# Designing a nanobody against a DUF1934 domain-containing protein from Bhargavaea

Target sequence: MNGGIQMNIPEEGRAVSIRLVTTVRQPGEKPFRNFIRAEGLLIEKAGRTYLSFEENGDGQEIRTMVRMGHEEGLIMRNGTVSMRLPLVPGEQREGRYGNGGVDLPLTVKTDSVRYEPGSAGRFSAAYDLLSGSETVGTYDVEFTYSEGKA

Starting nanobody, numbered sequentially like the target: QVQLVESGGGSVQAGGSLRLSCAASGNILSLLYVGWFRQGPGKEREGVASIFNFNGIRYYTDSVKGRFTISQDNAKNTIYLQMNSLKPEDTAMYFCAGRKSPGGGRLKPEKYDYWGRGTQVTVSS

Predicted complex (target, then binder):
Amino acid sequence: MNGGIQMNIPEEGRAVSIRLVTTVRQPGEKPFRNFIRAEGLLIEKAGRTYLSFEENGDGQEIRTMVRMGHEEGLIMRNGTVSMRLPLVPGEQREGRYGNGGVDLPLTVKTDSVRYEPGSAGRFSAAYDLLSGSETVGTYDVEFTYSEGKA
Amino acid sequence: QVQLVESGGGSVQAGGSLRLSCAASGNILSLLYVGWFRQGPGKEREGVASIFNFNGIRYYTDSVKGRFTISQDNAKNTIYLQMNSLKPEDTAMYFCAGRKSPGGGRLKPEKYDYWGRGTQVTVSS
């Protein structure tokens, strides 16, 4: 009789400091780099690992959730902007953008994802976004997180 | 159909500040880019600043970086341009503009579809 059953209970979330660097490239434009620092949560649920934080800038409230994986990822943003970007290297996946005035179906062409897990970790992705035949942009994103404050 | 009406122009001495407003009829969020453009005497219209509502990123032409700030108040359906440390070369008719296309050309006038009639800014030395 046993017993000693290991039950894996998903963790609710651990506080992390987050840095996001986004590089946006559009044809005929200089690359643009954007930096965000946030406090958020590292969440493990149903065998998957998520980063969750708020982007409270410029009077906008947006919660960003990133599912971080070694073979794929997912970026979701909800609030005054709604966005879903499946990140699957070598594939074109359907994504979505909305802001209450525009709904834009997206094609997400992912070149790469890389996930370095841990109590301090990193998730990065490189992908193109299109709407129909029109290029929205080419993106490089890097999320860096560490447990605890500072 | 989005209509745009600028206000807040005027005369100011060099080093001064002005704040331009652009009231939109219709939903400003239906525009993926909103921006400010200007046309000086005998010059071509040029981009000053824009917001890409897709990601919230703000773009500025080099000559205004650090002096001008574009912002948007969605509740008031209004776009602003705060202009500080004004120089005589900032003298121009200023236009509010918008577009629904998501591509590049962040500050290229030919990419914008909706235009206001302009408000004059004059900066004396």

All structures and outcomes here come from computed predictions, not from measurements of binding.

## Ser30→His and Phe54→Leu

Q: Is the variant with Ser30→His and Phe54→Leu predicted to bind more or less tightly than the starting design?

A: More tightly, and both mutations are carried forward. In CDR1, the larger His30 packs against target Gly101 and Val102, which serine only grazed. In CDR2, Leu54 keeps the hydrophobic contacts with target Met83, Tyr97 and Leu106, gives up Leu129 and Val136, and adds a backbone hydrogen bond to Arg77. Either mutation could account for the gain.

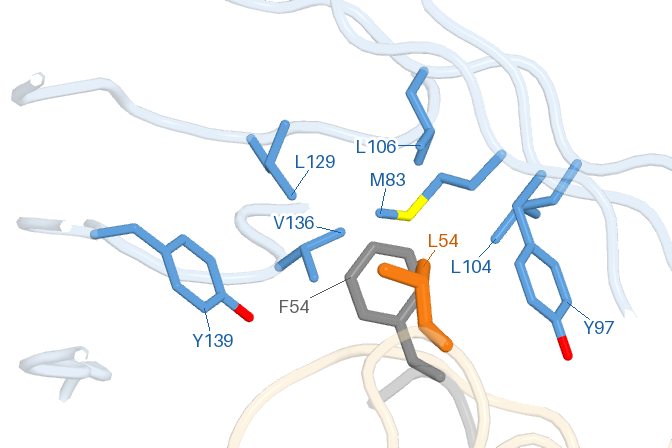
Phe54→Leu near target Met83, Tyr97 and Leu106, with the old side chain gray, the new one orange and target residues blue. In every panel, a dashed line is a polar contact in that particular model; the text follows the consensus of the predictions, so the two can differ.

## Gly105→Arg and Lys108→Arg

Q: Do the predictions argue against Gly105→Arg with Lys108→Arg?

A: Yes, predicted binding drops. Both CDR3 positions lie near target Glu29, yet neither arginine forms a salt bridge with it. Arg105 merely keeps glycine's backbone hydrogen bond to that glutamate, and Arg108 makes no lasting contact. Losing glycine's flexibility may be costly, but the contacts offer no clear explanation.

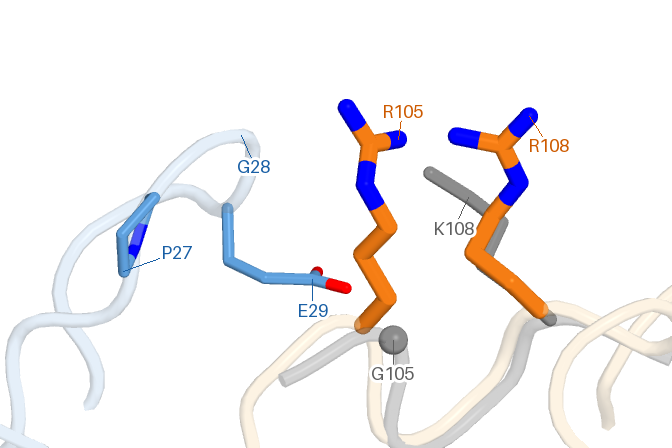
Gly105→Arg and Lys108→Arg beside target Pro27, Gly28 and Glu29.

## His30→Gln and Leu32→Ile

Q: What do His30→Gln and Leu32→Ile do to predicted affinity?

A: They leave it about the same, so neither is kept. Gln30 only brushes target Gly101 and Val102, where histidine packed, while Ile32 rests on target Tyr97 as leucine did. This part of CDR1 seems to tolerate somewhat looser packing.

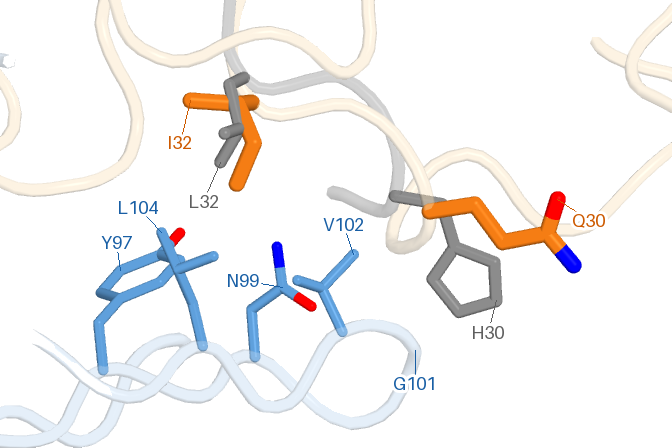
His30→Gln and Leu32→Ile with target Tyr97, Gly101 and Val102.

## Leu54→Val and Tyr59→Trp

Q: Is modelled binding impaired by Leu54→Val and Tyr59→Trp?

A: Yes, severely. Val54 retains the backbone hydrogen bond to target Arg77 and the packing on Tyr97, but loses Met83 and Leu106. Trp59 adds target Val24 to tyrosine's contact with Phe32. Valine is plausibly too short for its hydrophobic patch, although the bulky tryptophan could also be responsible.

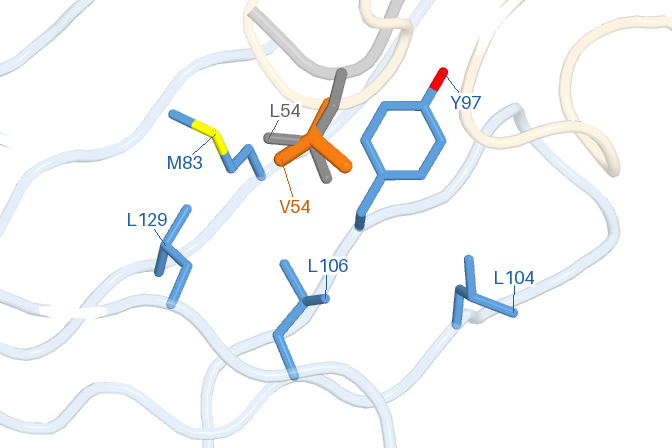
Leu54→Val facing target Met83, Tyr97 and Leu106.

## Leu32→Arg and Gly103→Pro

Q: Do Leu32→Arg and Gly103→Pro reduce the expected affinity?

A: Yes, sharply, and the binder can no longer be placed on the target with confidence. Leu32 had packed on target Tyr97, and Gly103 in CDR3 had made backbone hydrogen bonds to target Gln26 and Glu134. Arginine brings charge to a hydrophobic spot, while proline restricts the backbone and removes its amide hydrogen. Either might disrupt the fit.

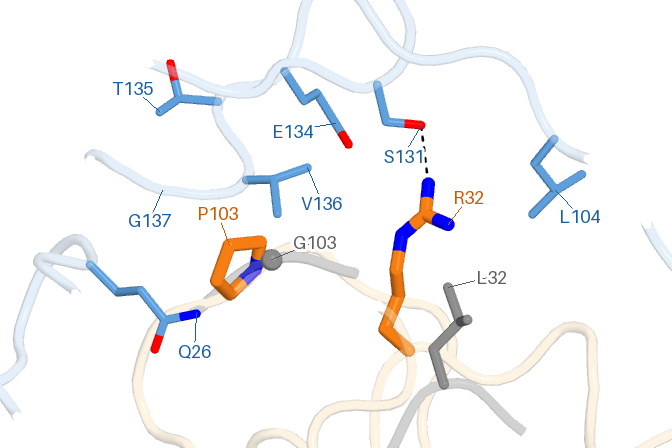
Leu32→Arg and Gly103→Pro with target Gln26, Leu104 and Glu134.

## Ile57→Phe and Arg58→Lys

Q: With Ile57→Phe and Arg58→Lys, is predicted binding tighter or weaker than in the best design so far?

A: Tighter, and this becomes the best design so far. In CDR2, Phe57 keeps isoleucine's contacts with target Thr22, Phe32 and Asn34 and also reaches Val24. Lys58 preserves the salt bridge to target Asp58. Binder His30 gains a hydrogen bond to the backbone of target Gly101, though CDR1 loses some packing. A broad ring may suit these target strands, but it is not tested alone.

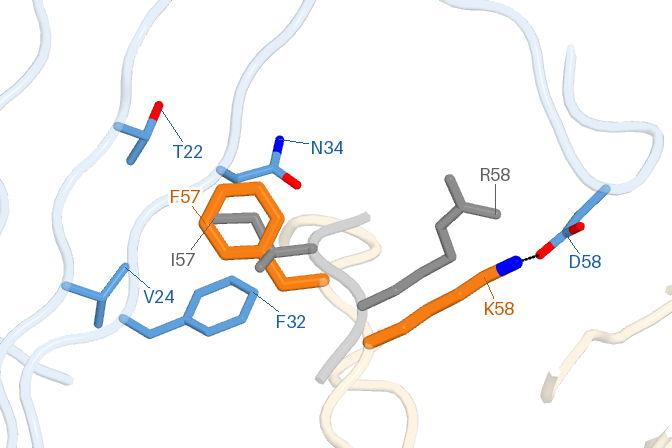
Ile57→Phe and Arg58→Lys against target Thr22, Val24, Phe32, Asn34 and Asp58.

## Phe52→Met and Asn55→Phe

Q: Should Phe52→Met with Asn55→Phe be avoided?

A: Not necessarily; the pair is predicted to be neutral, and is not kept. In CDR2, Phe55 packs on target Met83, Leu129 and Tyr139, where asparagine made little contact. However, Met52 loosens the hold on target Val136, and binder Leu54 loses target Leu106. The gains and losses may cancel.

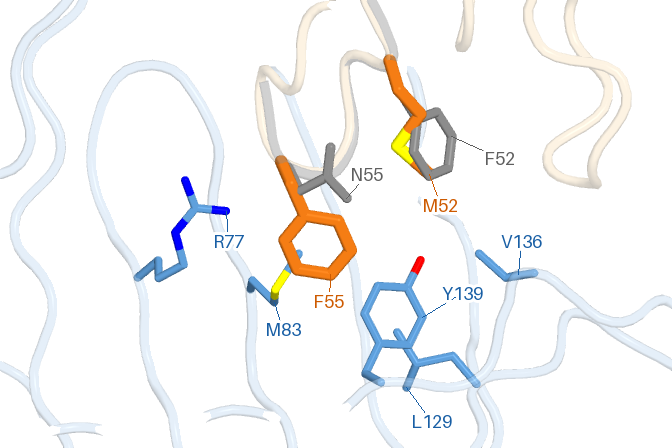
Phe52→Met and Asn55→Phe near target Met83, Leu129, Val136 and Tyr139.

## Leu54→Phe and Gly104→Leu

Q: How does computed affinity respond to Leu54→Phe and Gly104→Leu?

A: It falls, so both are discarded. The restored Phe54 reaches target Leu129 and Val136 again, and the binder's new Leu104 in CDR3 packs on target Gln26, Pro27 and Thr135. Elsewhere, binder Pro102 loses target Val136, and CDR1 trades several contacts, giving up His30's hydrogen bond. The added bulk may shift neighbouring loops, so more packing at the mutated sites need not help overall.

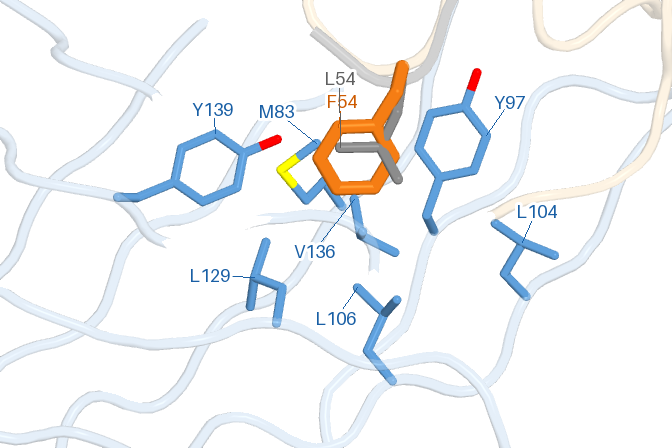
Leu54→Phe among target Met83, Tyr97, Leu106, Leu129 and Val136.

## Asn55→Phe and Gly104→Phe

Q: Is predicted binding harmed by Asn55→Phe and Gly104→Phe?

A: No, it is enhanced, and both join the best design so far. Phe55 again covers target Met83, Leu129 and Tyr139. Phe104 lies against target Gln26, Pro27, Thr135 and Val136, where glycine offered no side chain, although binder Gly103 loses its hydrogen bond to Gln26. Covering two underused surfaces probably helps. Phe55 brought no net gain alongside Met52, which hints that Phe104 contributes, without isolating its effect.

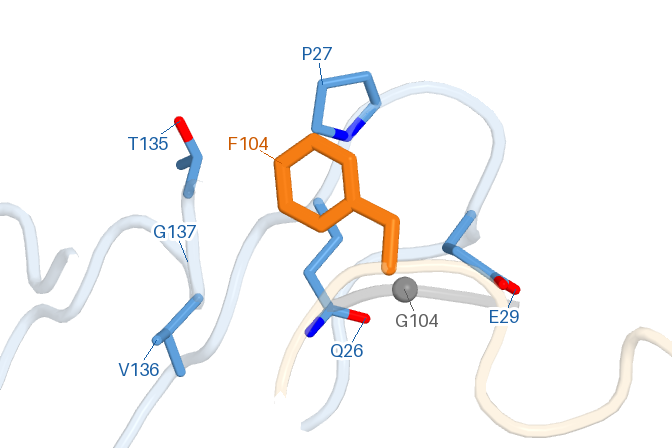
Gly104→Phe beside target Gln26, Pro27, Thr135 and Val136.

## Leu32→Val and Phe104→Met

Q: Do Leu32→Val and Phe104→Met lower the modelled affinity?

A: No, it seems steady, and the best design so far stands. Binder Leu32 is by now only lightly engaged, so shortening it sacrifices little. Met104 keeps the packing on target Gln26, Pro27 and Thr135 but loses Val136. A flexible hydrophobic side chain can apparently stand in for the ring.

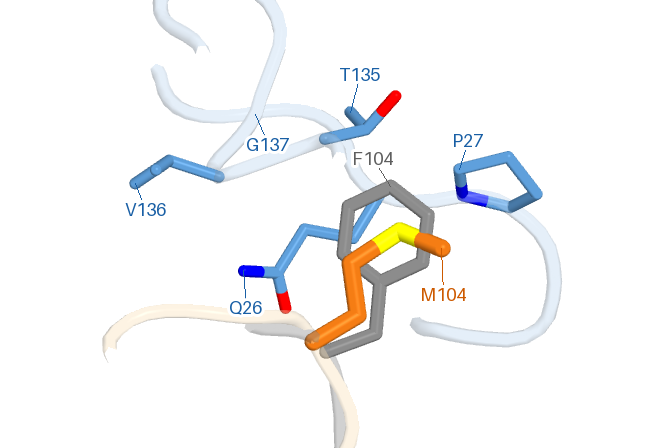
Phe104→Met with target Gln26, Pro27, Thr135 and Val136.

## Leu29→Ala and Phe52→Met

Q: Do Leu29→Ala and Phe52→Met make for stronger or weaker predicted binding?

A: It is about equal, and neither is adopted. Ala29 in CDR1 stops packing on target Asn99 but keeps the backbone hydrogen bond to it. Met52 again only skims target Val136, while binder Phe55 picks up target Leu85. Neither original side chain appears essential.

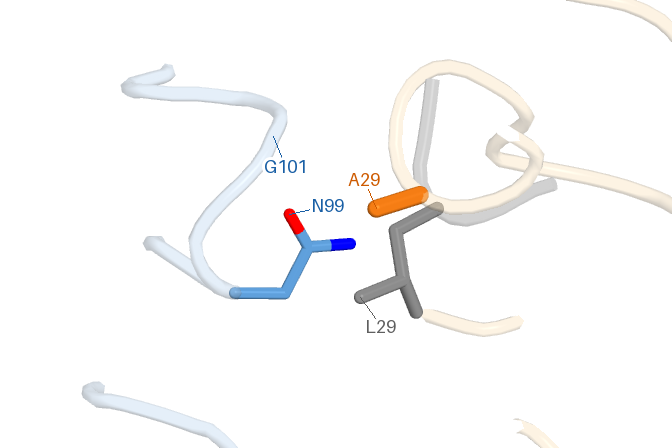
Leu29→Ala next to target Asn99 and Gly101.

## Leu32→Pro and Phe55→Tyr

Q: Is there reason to avoid Leu32→Pro with Phe55→Tyr?

A: Not especially; predicted binding hardly moves, and the pair is left behind. Pro32, like leucine, has only glancing contact with the target. Tyr55 keeps target Met83 and Tyr139 and exchanges Leu129 for Arg77. The backbone hydrogen bond to target Asn99 passes from binder Leu29 to His30. The site around binder position 55 seems to accept a hydroxyl on the ring.

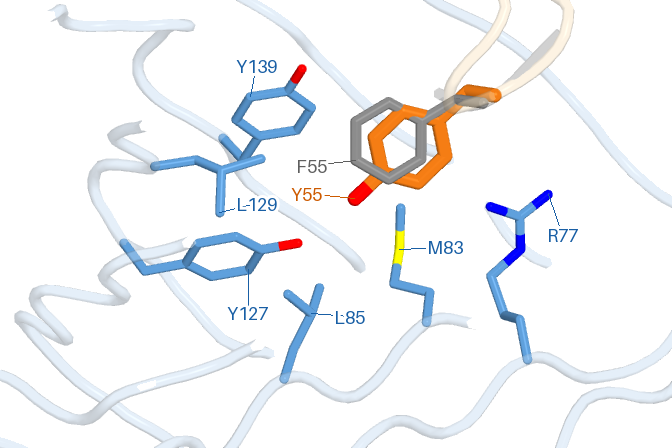
Phe55→Tyr near target Arg77, Met83, Leu129 and Tyr139.

## Leu29→Gln and His30→Phe

Q: What effect are Leu29→Gln and His30→Phe expected to have on affinity?

A: Little or none, so the best design so far is unchanged. Gln29 replaces packing on target Asn99 with an extra hydrogen bond to its backbone. Phe30 still packs on target Gly101, but its ring cannot make histidine's hydrogen bond. These opposite changes in polarity may offset each other.

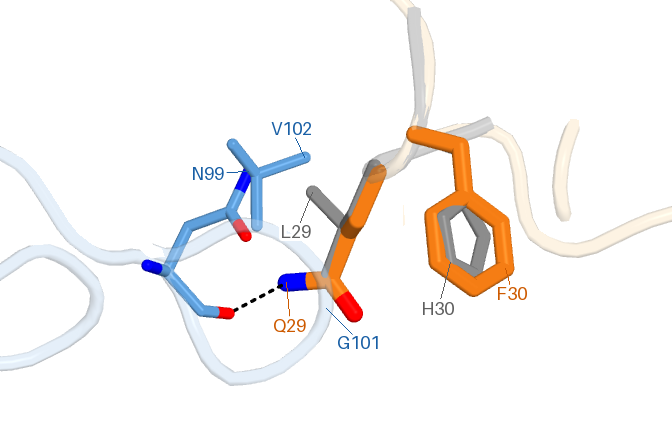
Leu29→Gln and His30→Phe along target Asn99, Gly101 and Val102.

## Phe55→Asn and Phe104→Pro

Q: Does computed binding suffer with Phe55→Asn and Phe104→Pro?

A: Yes, heavily. Asn55 gives up the packing on target Met83, Leu129 and Tyr139 for faint contacts. Pro104 loses target Gln26, Pro27, Thr135 and Val136 and just grazes Glu134. Stripping both hydrophobic contacts probably explains much of the drop, and proline may also distort CDR3.

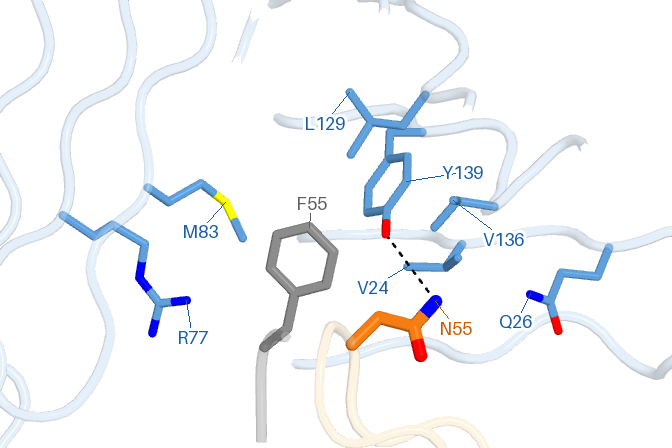
Phe55→Asn with target Met83, Leu129 and Tyr139.

## Leu54→Ile and Phe55→Gly

Q: Do Leu54→Ile and Phe55→Gly weaken the predicted affinity?

A: Yes, by a wide margin. Ile54 packs on target Tyr97 and Leu106 but loses Met83 and the backbone hydrogen bond to Arg77. Gly55 leaves target Met83, Leu129 and Tyr139 without its packing. Isoleucine, like valine, branches close to the backbone, and both lose Met83. That shape may fit poorly, though neither is tested alone.

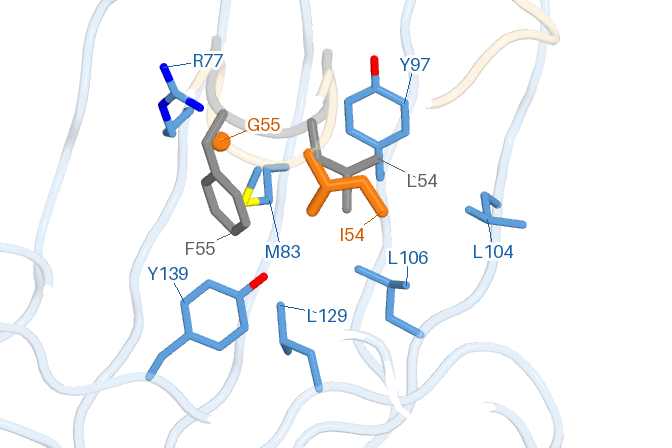
Leu54→Ile and Phe55→Gly facing target Arg77, Met83, Tyr97 and Tyr139.

## Tyr33→His and Phe55→Trp

Q: Is the variant with Tyr33→His and Phe55→Trp predicted to bind more or less tightly than the best design so far?

A: About as tightly, so it is not kept. His33 in CDR1 loses tyrosine's marginal contact with target Gln26. Trp55 retains phenylalanine's partners, adds target Arg77 and Leu85, and hydrogen bonds to Tyr139. CDR3 gains some contacts and loses others. The larger ring fits, but with no evident net benefit.

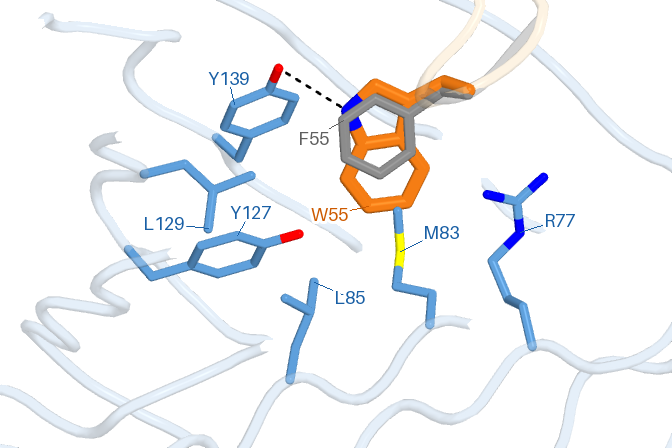
Phe55→Trp among target Arg77, Met83, Leu85, Leu129 and Tyr139.

## The overall best design

The best design carries Ser30→His, Phe54→Leu, Asn55→Phe, Ile57→Phe, Arg58→Lys and Gly104→Phe. It is predicted to bind far better than the starting nanobody, with a confidently modelled interface.

Its sequence is: QVQLVESGGGSVQAGGSLRLSCAASGNILHLLYVGWFRQGPGKEREGVASIFNLFGFKYYTDSVKGRFTISQDNAKNTIYLQMNSLKPEDTAMYFCAGRKSPGFGRLKPEKYDYWGRGTQVTVSS

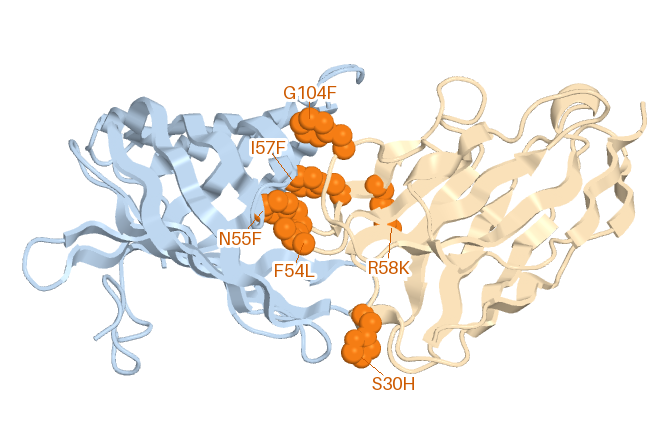
The final complex, with the target pale blue, the binder pale orange and side chains that differ from the start as orange spheres.

## What this target wants from a binder

The predictions favor hydrophobic coverage by CDR2 and CDR3, although paired mutations leave individual contributions uncertain. In CDR2, they favor leucine at position 54 against target Met83 and Tyr97, an aromatic ring at 55 against Met83 and Tyr139, and phenylalanine at 57 against Thr22, Val24, Phe32 and Asn34. A positive charge at binder position 58 pairs with target Asp58.

In CDR3, phenylalanine or methionine at 104 suits target Gln26, Pro27 and Thr135. Binder Gly103 hydrogen bonds through its backbone to target Glu134, and binder Arg106 forms a salt bridge with target Glu29. CDR1 is more forgiving, accepting several side chains at 29, 30 and 32.

The predictions caution against valine or isoleucine at binder position 54, shrinking the ring at 55, proline at 103 or 104, and arginine at 32. Tryptophan at 59, arginines at 105 and 108, and phenylalanine at 54 paired with leucine at 104 also appear only in variants predicted to bind more weakly.